# Side-chain requirements of a minibinder against a DUF3052 family protein

A phenylalanine on one of the target's helices was the most distinctive residue of the site, lying near a second helix that presented leucine, isoleucine and glutamate. The target was a DUF3052 family protein from a Rhodothermaceae bacterium, and the binder was a 70-residue design with three helices. All structures and binding outcomes were predicted computationally, and none was measured experimentally.

Target sequence: MAARTLAMKLGLKAGMRAYAVNAPSHYHELISDAPVIPKAEAINEADFVHVFCDRQGHLLIILEAAIPTLASSGMLWISWPKKTSGVRTDLSMGTVQKIGLFAGLVDVKICSVDEVWSGLKFVYRVRDRGKTPRATGMGSHSRTL

Starting binder: DLVDFLIALLSRLGDPGLTEAFREFKEAIDEFGEVSEKHDPDSPKYKKAQRRLFRAARKFRRALRRRRAQ

Computed backbone of the complex, before any changes:
Amino acid sequence: MAARTLAMKLGLKAGMRAYAVNAPSHYHELISDAPVIPKAEAINEADFVHVFCDRQGHLLIILEAAIPTLASSGMLWISWPKKTSGVRTDLSMGTVQKIGLFAGLVDVKICSVDEVWSGLKFVYRVRDRGKTPRATGMGSHSRTL
Amino acid sequence: DLVDFLIALLSRLGDPGLTEAFREFKEAIDEFGEVSEKHDPDSPKYKKAQRRLFRAARKFRRALRRRRAQ
């Protein structure tokens, strides 16, 4: 099998409603094998969001805007600079995990994006992933059975 | 700048509580930026600034939720 592309590593698939925040200029080339639905349509129910950031404070404010756009079955990738990149940052895997948990998500996968950026994948907890709005509130008794 | 854009937008919404919560959050962001450059993560100053940062973030989130519920 040929080497996995970045889109494959990220779980990004054609037809997803997707956007990125602060992405490096070459990011679109790295994921070009997975044509996605444009950002304007993704704002309301994104399947895939990728946030690049190097400061805890900026990451916290970005997530307050981004997470409401995330579909209940969607994924949020957060990327921060690797220690070896030479890029100054107050983020680490531990602090990114803390911020994602604070935002109400759980981390499920780590990935290297490129020589500069690490990535950590977040999703809603299984309990928070409703198939329909009524299933999360009124259908929860069937999950506990 | 995203922060300046958000301040302008919040001011136009006419929600003083939300605007004040965002101002406090921005102040906590700026303080933590300075503290994190000067102090080790294990230090009391760093931990205190980080707690303020997360507290301000939570207050802002609550203000956003109240706005959406009106």

Each round mutated the parent sequence, meaning the best design up to that point. Mutations were carried forward only when the variant was predicted to improve on it.

## The third helix and its neighbours

In round 1, T19S with Q50A left the predicted hold on the target looser than that of the parent sequence. Binder Gln50 had hydrogen-bonded to target Gln56 and Lys98, whereas alanine, which has no polar side chain, lay against target Phe102 in a different pose. Binder position 19 made no steady contact in either form, so the lost hydrogen bonds were the likelier cause.

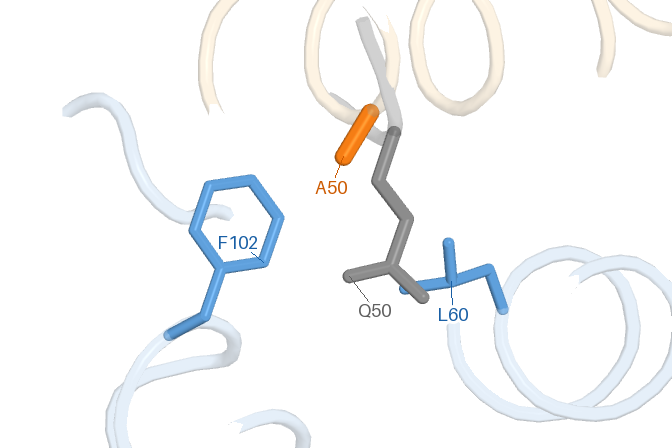
Q50A near target Leu60 and Phe102, with the old binder laid onto the new pose, the old side chain gray, the new one orange and target residues blue. These views use one predicted model apiece and draw its polar contacts as dashes; only those that persist from model to model count as bonds in the text.

Applied to the parent sequence in round 2, L53F with R68V strongly disfavored predicted binding. Binder Leu53 had rested on target Gly57 and Leu60, while phenylalanine met Leu60, Ile61 and Glu64. The binder shifted, its Leu6 and Phe25 left target Ile61, and its Tyr46 lost a hydrogen bond to target Gln56. The ring was probably too bulky for the close approach at glycine, although R68V also removed a faint contact with target Pro68.

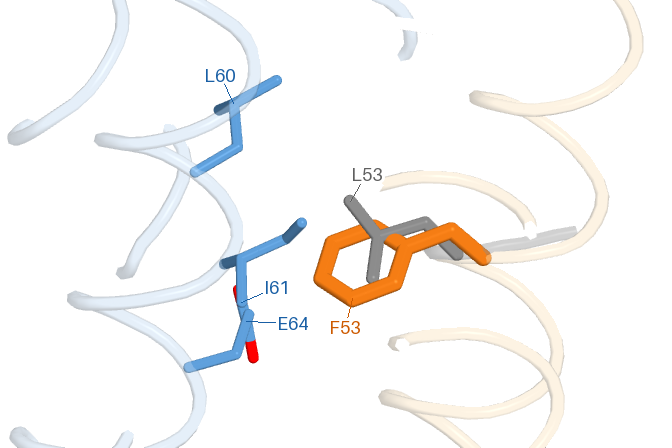
L53F beside target Leu60, Ile61 and Glu64.

For I29L with L53D, in round 3, computed binding was much lower. Binder Ile29 and Leu53 had both covered target Gly57, and the variant could not be placed reliably. Aspartate plausibly brought a charge, costly to bury, against target Gly57 and Leu60, but its effect was not isolated.

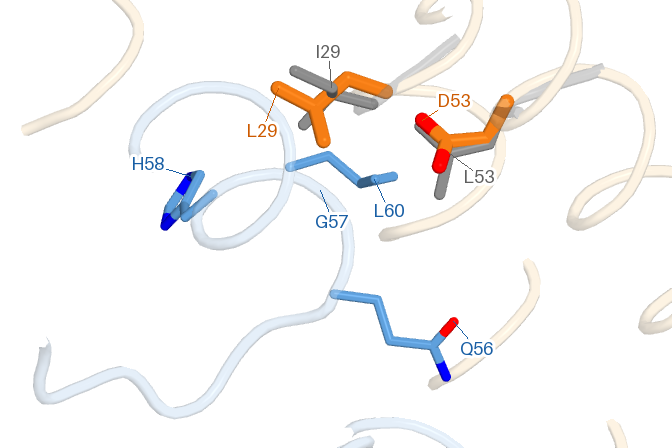
L53D and I29L with target Gln56, Gly57, His58 and Leu60.

In round 4, L6S with F54M left the modelled hold far looser. Binder Leu6 had touched target Ile61, and binder Phe54 had sat among target Leu60, Lys98, Ile99 and Phe102. No dependable pose emerged, perhaps because serine gave up nonpolar surface while flexible methionine substituted poorly for a flat ring.

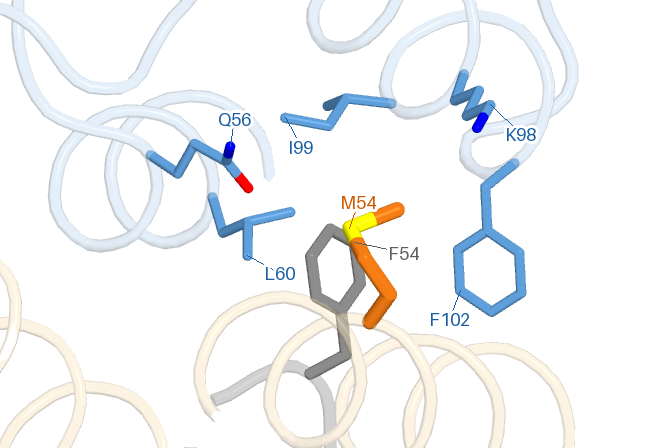
F54M among target Leu60, Lys98, Ile99 and Phe102.

## Aromatic contacts and the polar rim

In round 5, F32L with F54Y disfavored predicted binding. Binder Leu32 retained the contact with target Gln56. Binder Tyr54 still met target Leu60, Ile99 and Phe102 but no longer Lys98, which also lost its hydrogen bond to binder Gln50. The added hydroxyl may have disturbed the lysine.

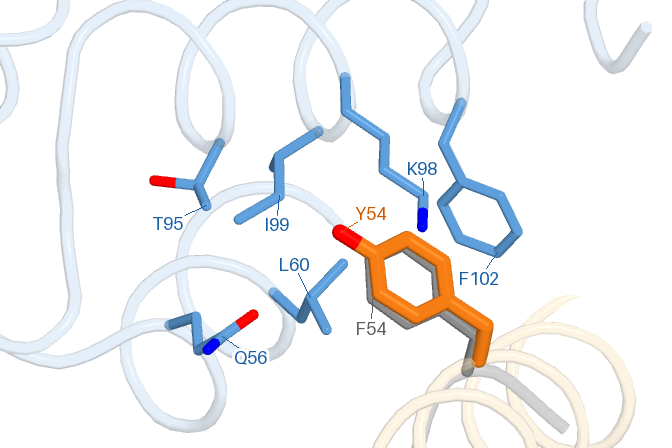
F54Y among target Leu60, Lys98, Ile99 and Phe102.

For F22W with F32Y, in round 6, expected binding was much lower. Binder Trp22 stayed on target Ile61, and binder Tyr32 added a hydrogen bond to target Gln56. Binder Leu53 and Arg68 gained contacts with target Gln56 and Pro68, respectively. However, binder Tyr46 lost its bond to target Gln56, and binder Phe54 left target Leu60, suggesting that the larger rings displaced more useful interactions than they created.

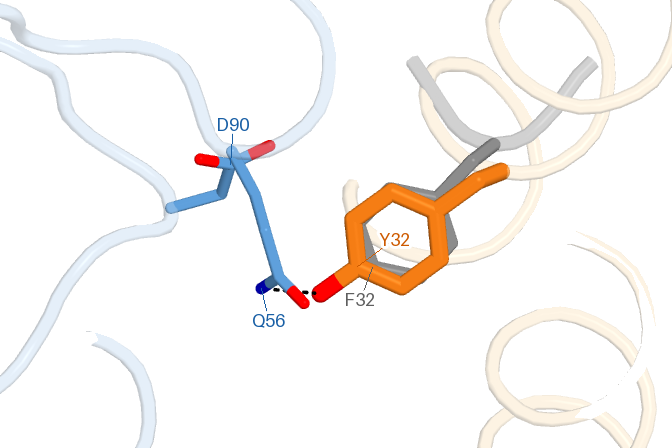
F32Y with target Gln56 and Asp90.

In round 7, E37M with F54I left the predicted hold far looser. Methionine could not replace the salt bridge from binder Glu37 to target Arg55, and β-branched isoleucine probably fitted poorly where the ring had met target Ile99 and Phe102. The resulting pose was uncertain, and either mutation could have been responsible.

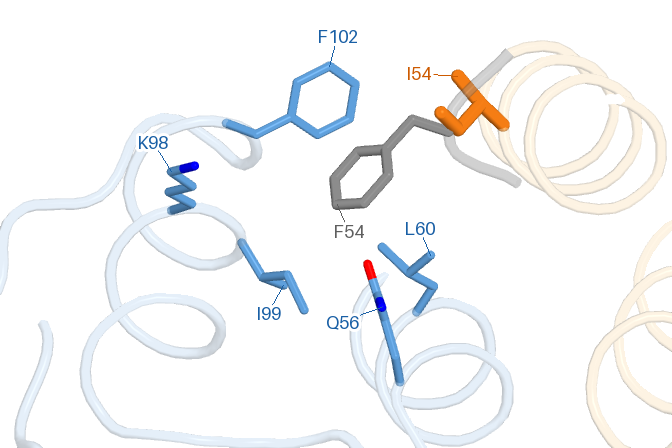
F54I among target Leu60, Lys98, Ile99 and Phe102.

Applied in round 8, R58W with F60N disfavored modelled binding. Binder Trp58 lay against target Phe102, as the arginine had. Binder Phe60 had leaned on target Glu64, which the smaller asparagine only grazed. Reduced cover over the glutamate's nonpolar stem offered a possible explanation.

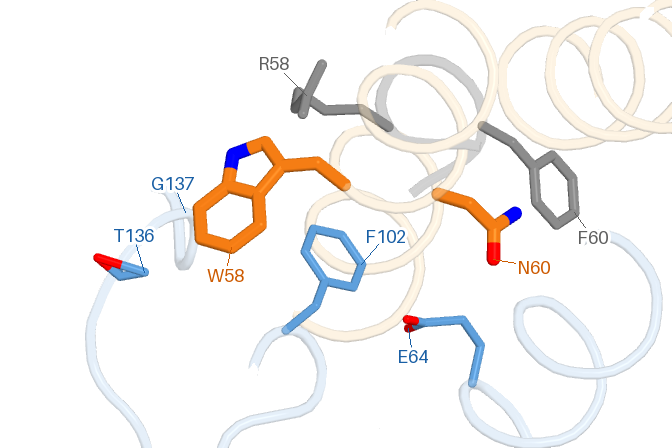
R58W and F60N with target Glu64 and Phe102.

For L6T with A57M, in round 9, computed binding fell sharply. Binder Ala57 had fitted against target Leu60 and Phe102, where a long methionine may have lacked room. Threonine also shortened the binder side chain that had reached target Ile61. The complex was too uncertain for new contacts to be assigned.

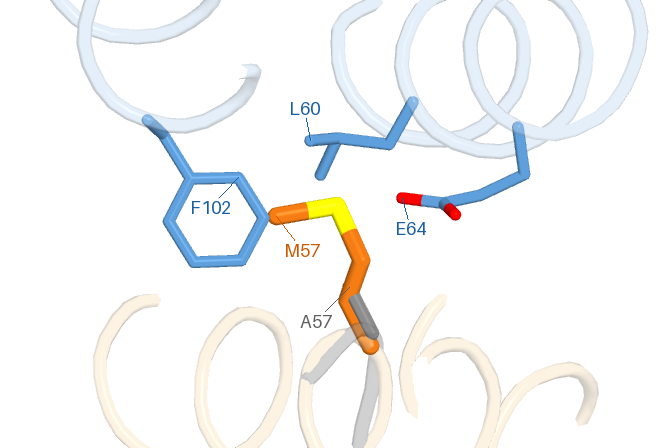
A57M beside target Leu60, Glu64 and Phe102.

In round 10, R58W with R61I left the expected hold much looser. Binder Arg61 had lain against target Glu64 and Phe102, forming a salt bridge with the former and a hydrogen bond to the latter's backbone. Isoleucine could supply neither polar interaction, and no reliable pose remained. Since R58W had permitted a defined pose in round 8, R61I was the stronger suspect.

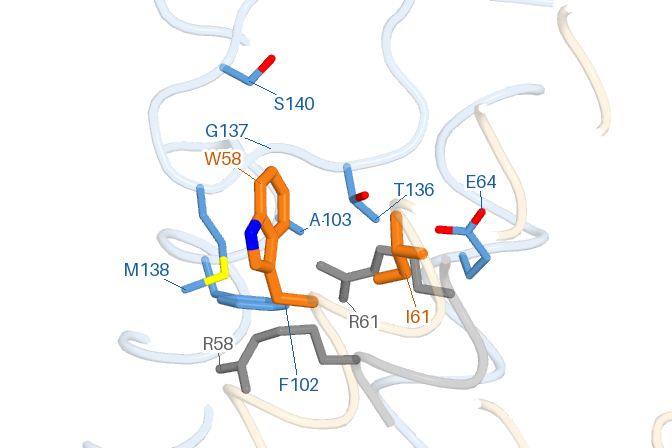
R61I and R58W with target Glu64, Phe102 and Ala103.

In round 11, S11E with Q50L strongly disfavored predicted binding. Binder Ser11 had no persistent target contact, whereas leucine removed the amide that linked binder Gln50 to target Gln56 and Lys98. The variant had no clear placement. Together with round 1, this suggested a preference for hydrogen bonding at binder position 50.

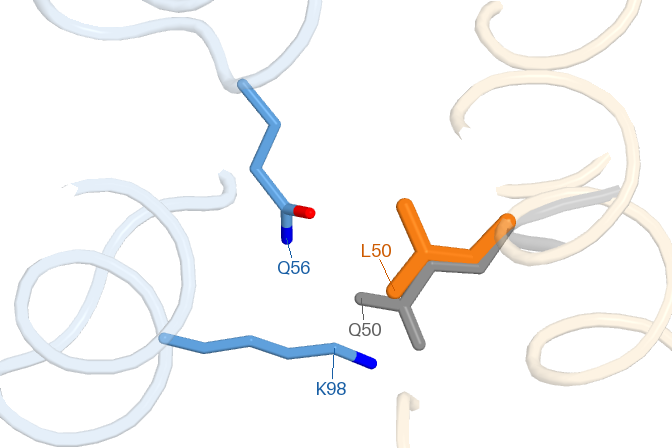
Q50L with target Gln56 and Lys98.

## Along the central target helix and its flanks

For L6I with L53R, in round 12, modelled binding was far lower. Isoleucine preserved the nonpolar character of binder Leu6, which had met target Ile61, but arginine introduced length and charge opposite target Gly57 and Leu60. As with aspartate, the pose was unresolved, consistent with a patch unsuited to either charge.

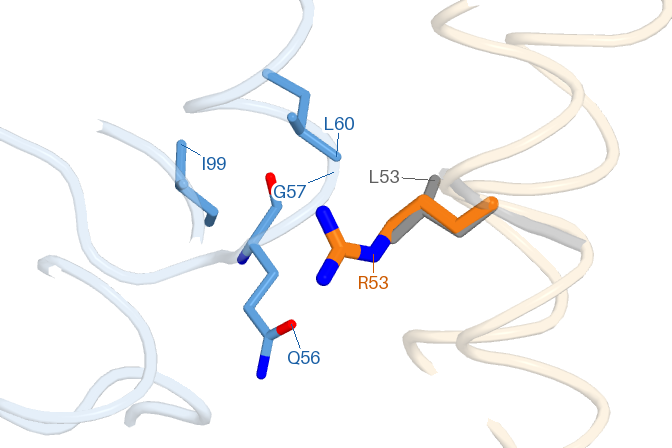
L53R with target Gln56, Gly57, Leu60 and Ile99.

In round 13, F25Y with F60W left the computed hold far looser. Binder Phe25 had covered target Leu60 and Ile61, whereas tyrosine retained Ile61 and hydrogen-bonded to its backbone. Binder Trp60 remained on target Glu64. Losing target Leu60 may have mattered, but the contacts did not explain so large a decline.

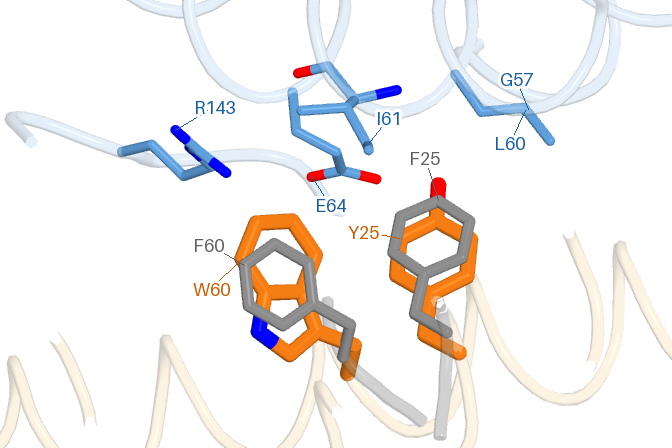
F25Y and F60W with target Leu60, Ile61 and Glu64.

Applied to the parent sequence in round 14, S36V with L64Y favored predicted binding. Binder Ser36 had only brushed target Asp90, while valine settled against it. Binder Tyr64, like the leucine, scarcely reached target Glu64, and binder Leu2 gained a contact with target Ala65. Fuller packing at the margins may have helped, though neither mutation was tested alone. Both entered the parent sequence.

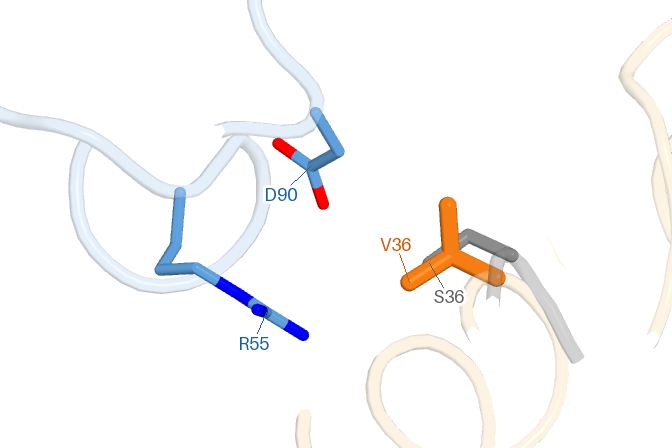
S36V with target Arg55 and Asp90.

For I29T with A57L, in round 15, expected binding was much lower than for the new parent sequence. Binder Thr29 kept the contacts with target Gly57 and Ile61. Binder Leu57 reached target Leu60 and Glu64 as well as alanine's partner Phe102, and the pose moved. Binder Arg61 and Tyr64 picked up target Ala103 and Met138, but binder Phe22, Glu37 and Gln50 lost their respective links to target Ile61, Arg88 and Lys98. Leucine may have acted as a wedge.

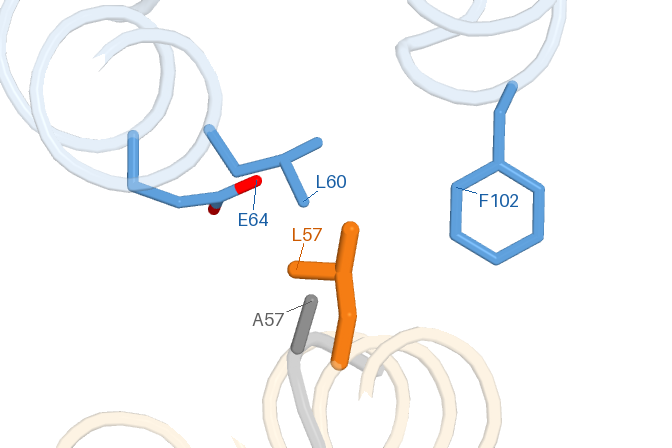
A57L beside target Leu60, Glu64 and Phe102.

In round 16, A57S with F60R left the predicted hold far looser. Binder Ala57 and Phe60 had presented nonpolar surfaces to target Phe102 and Glu64, respectively. Although arginine could in principle pair with the glutamate, no trustworthy pose was found. This stretch of the binder appeared better served by nonpolar side chains.

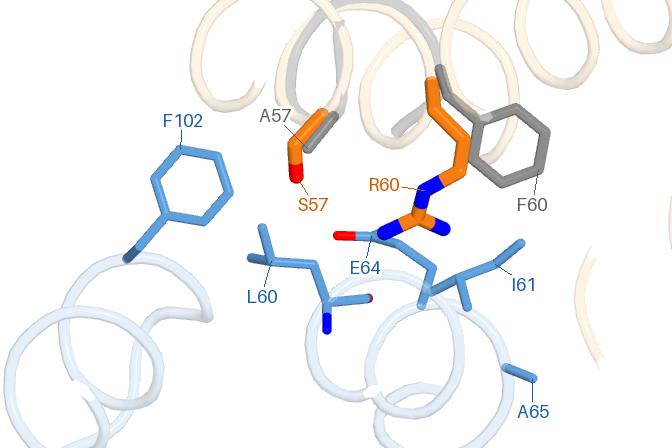
A57S and F60R with target Leu60, Glu64 and Phe102.

In round 17, L9Q with R62E favored computed binding. Neither binder position touched the target steadily before or after, so the contacts did not explain the gain. An indirect effect of surface polarity or charge was possible. Both mutations were carried into the parent sequence.

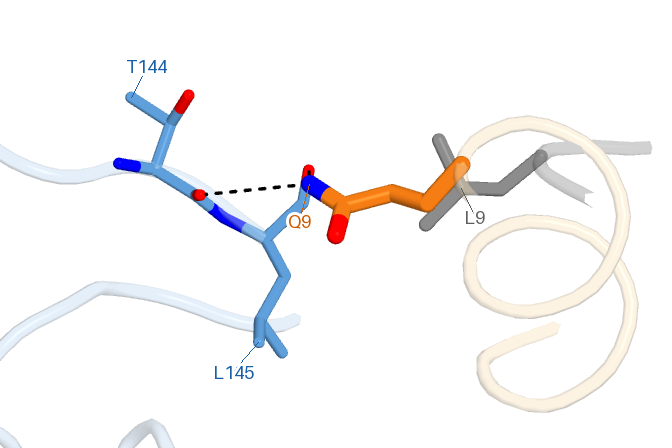
L9Q with target Thr144 and Leu145.

For F25W with F32L, in round 18, modelled binding was much lower. Binder Phe25 had spanned target Leu60, Ile61 and Glu64, and binder Phe32 had met target Gln56. The variant could not be positioned with confidence. Because leucine had preserved the Gln56 contact in round 5, crowding by tryptophan seemed the likelier cause.

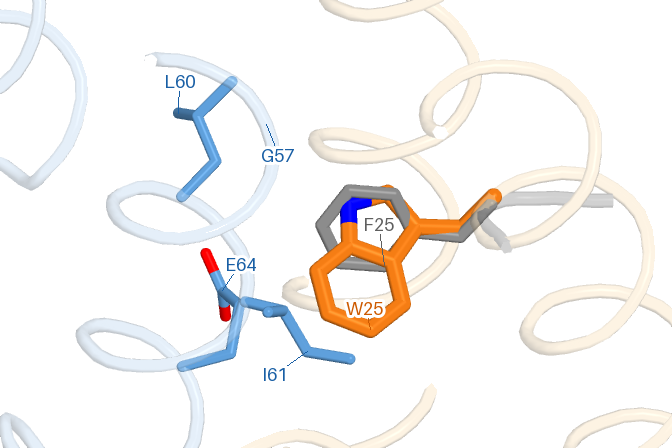
F25W with target Gly57, Leu60, Ile61 and Glu64.

## The interface as a whole

The best design carried L9Q, S36V, R62E and L64Y. It was predicted to bind better than the starting binder, through a confidently modelled interface.

Final binder: DLVDFLIAQLSRLGDPGLTEAFREFKEAIDEFGEVVEKHDPDSPKYKKAQRRLFRAARKFREAYRRRRAQ

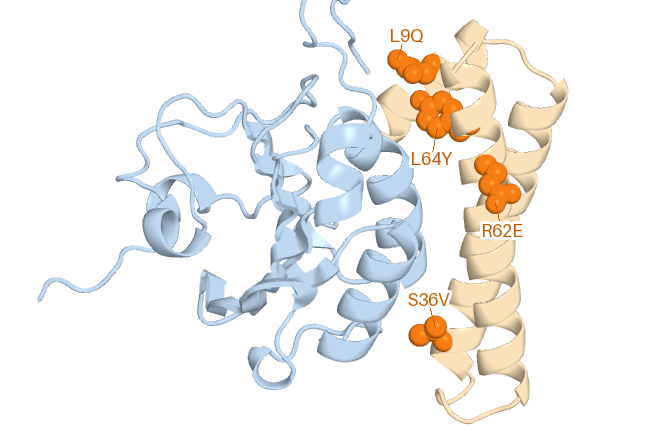
The final complex, with the target pale blue, the binder pale orange and side chains differing from the start as orange spheres.

The predictions favored a closely fitted nonpolar core: binder Phe54 against target Leu60, Ile99 and Phe102, binder Phe22 and Phe25 over target Ile61, binder Ile29 and Leu53 over target Gly57, and a small Ala57 beside target Phe102. Binder Leu2, Val3 and Leu6 extended this surface, and binder Phe60 covered target Glu64. Around it, they favored matched polar groups, with binder Arg61 engaging target Glu64 and the Phe102 backbone, binder Tyr46 and Gln50 bonding to target Gln56, and binder Glu37 pairing with target Arg55 and Arg88.

Because mutations came in pairs, these preferences remained inferences. The predictions weighed against charge or an aromatic ring at binder position 53, bulk at 57, enlargement or replacement of the interface phenylalanines, and removal of the polar partners. They favored preserving the core and adjusting its surroundings, as in the design that set a valine against target Asp90 and altered the surface outside the steady contacts.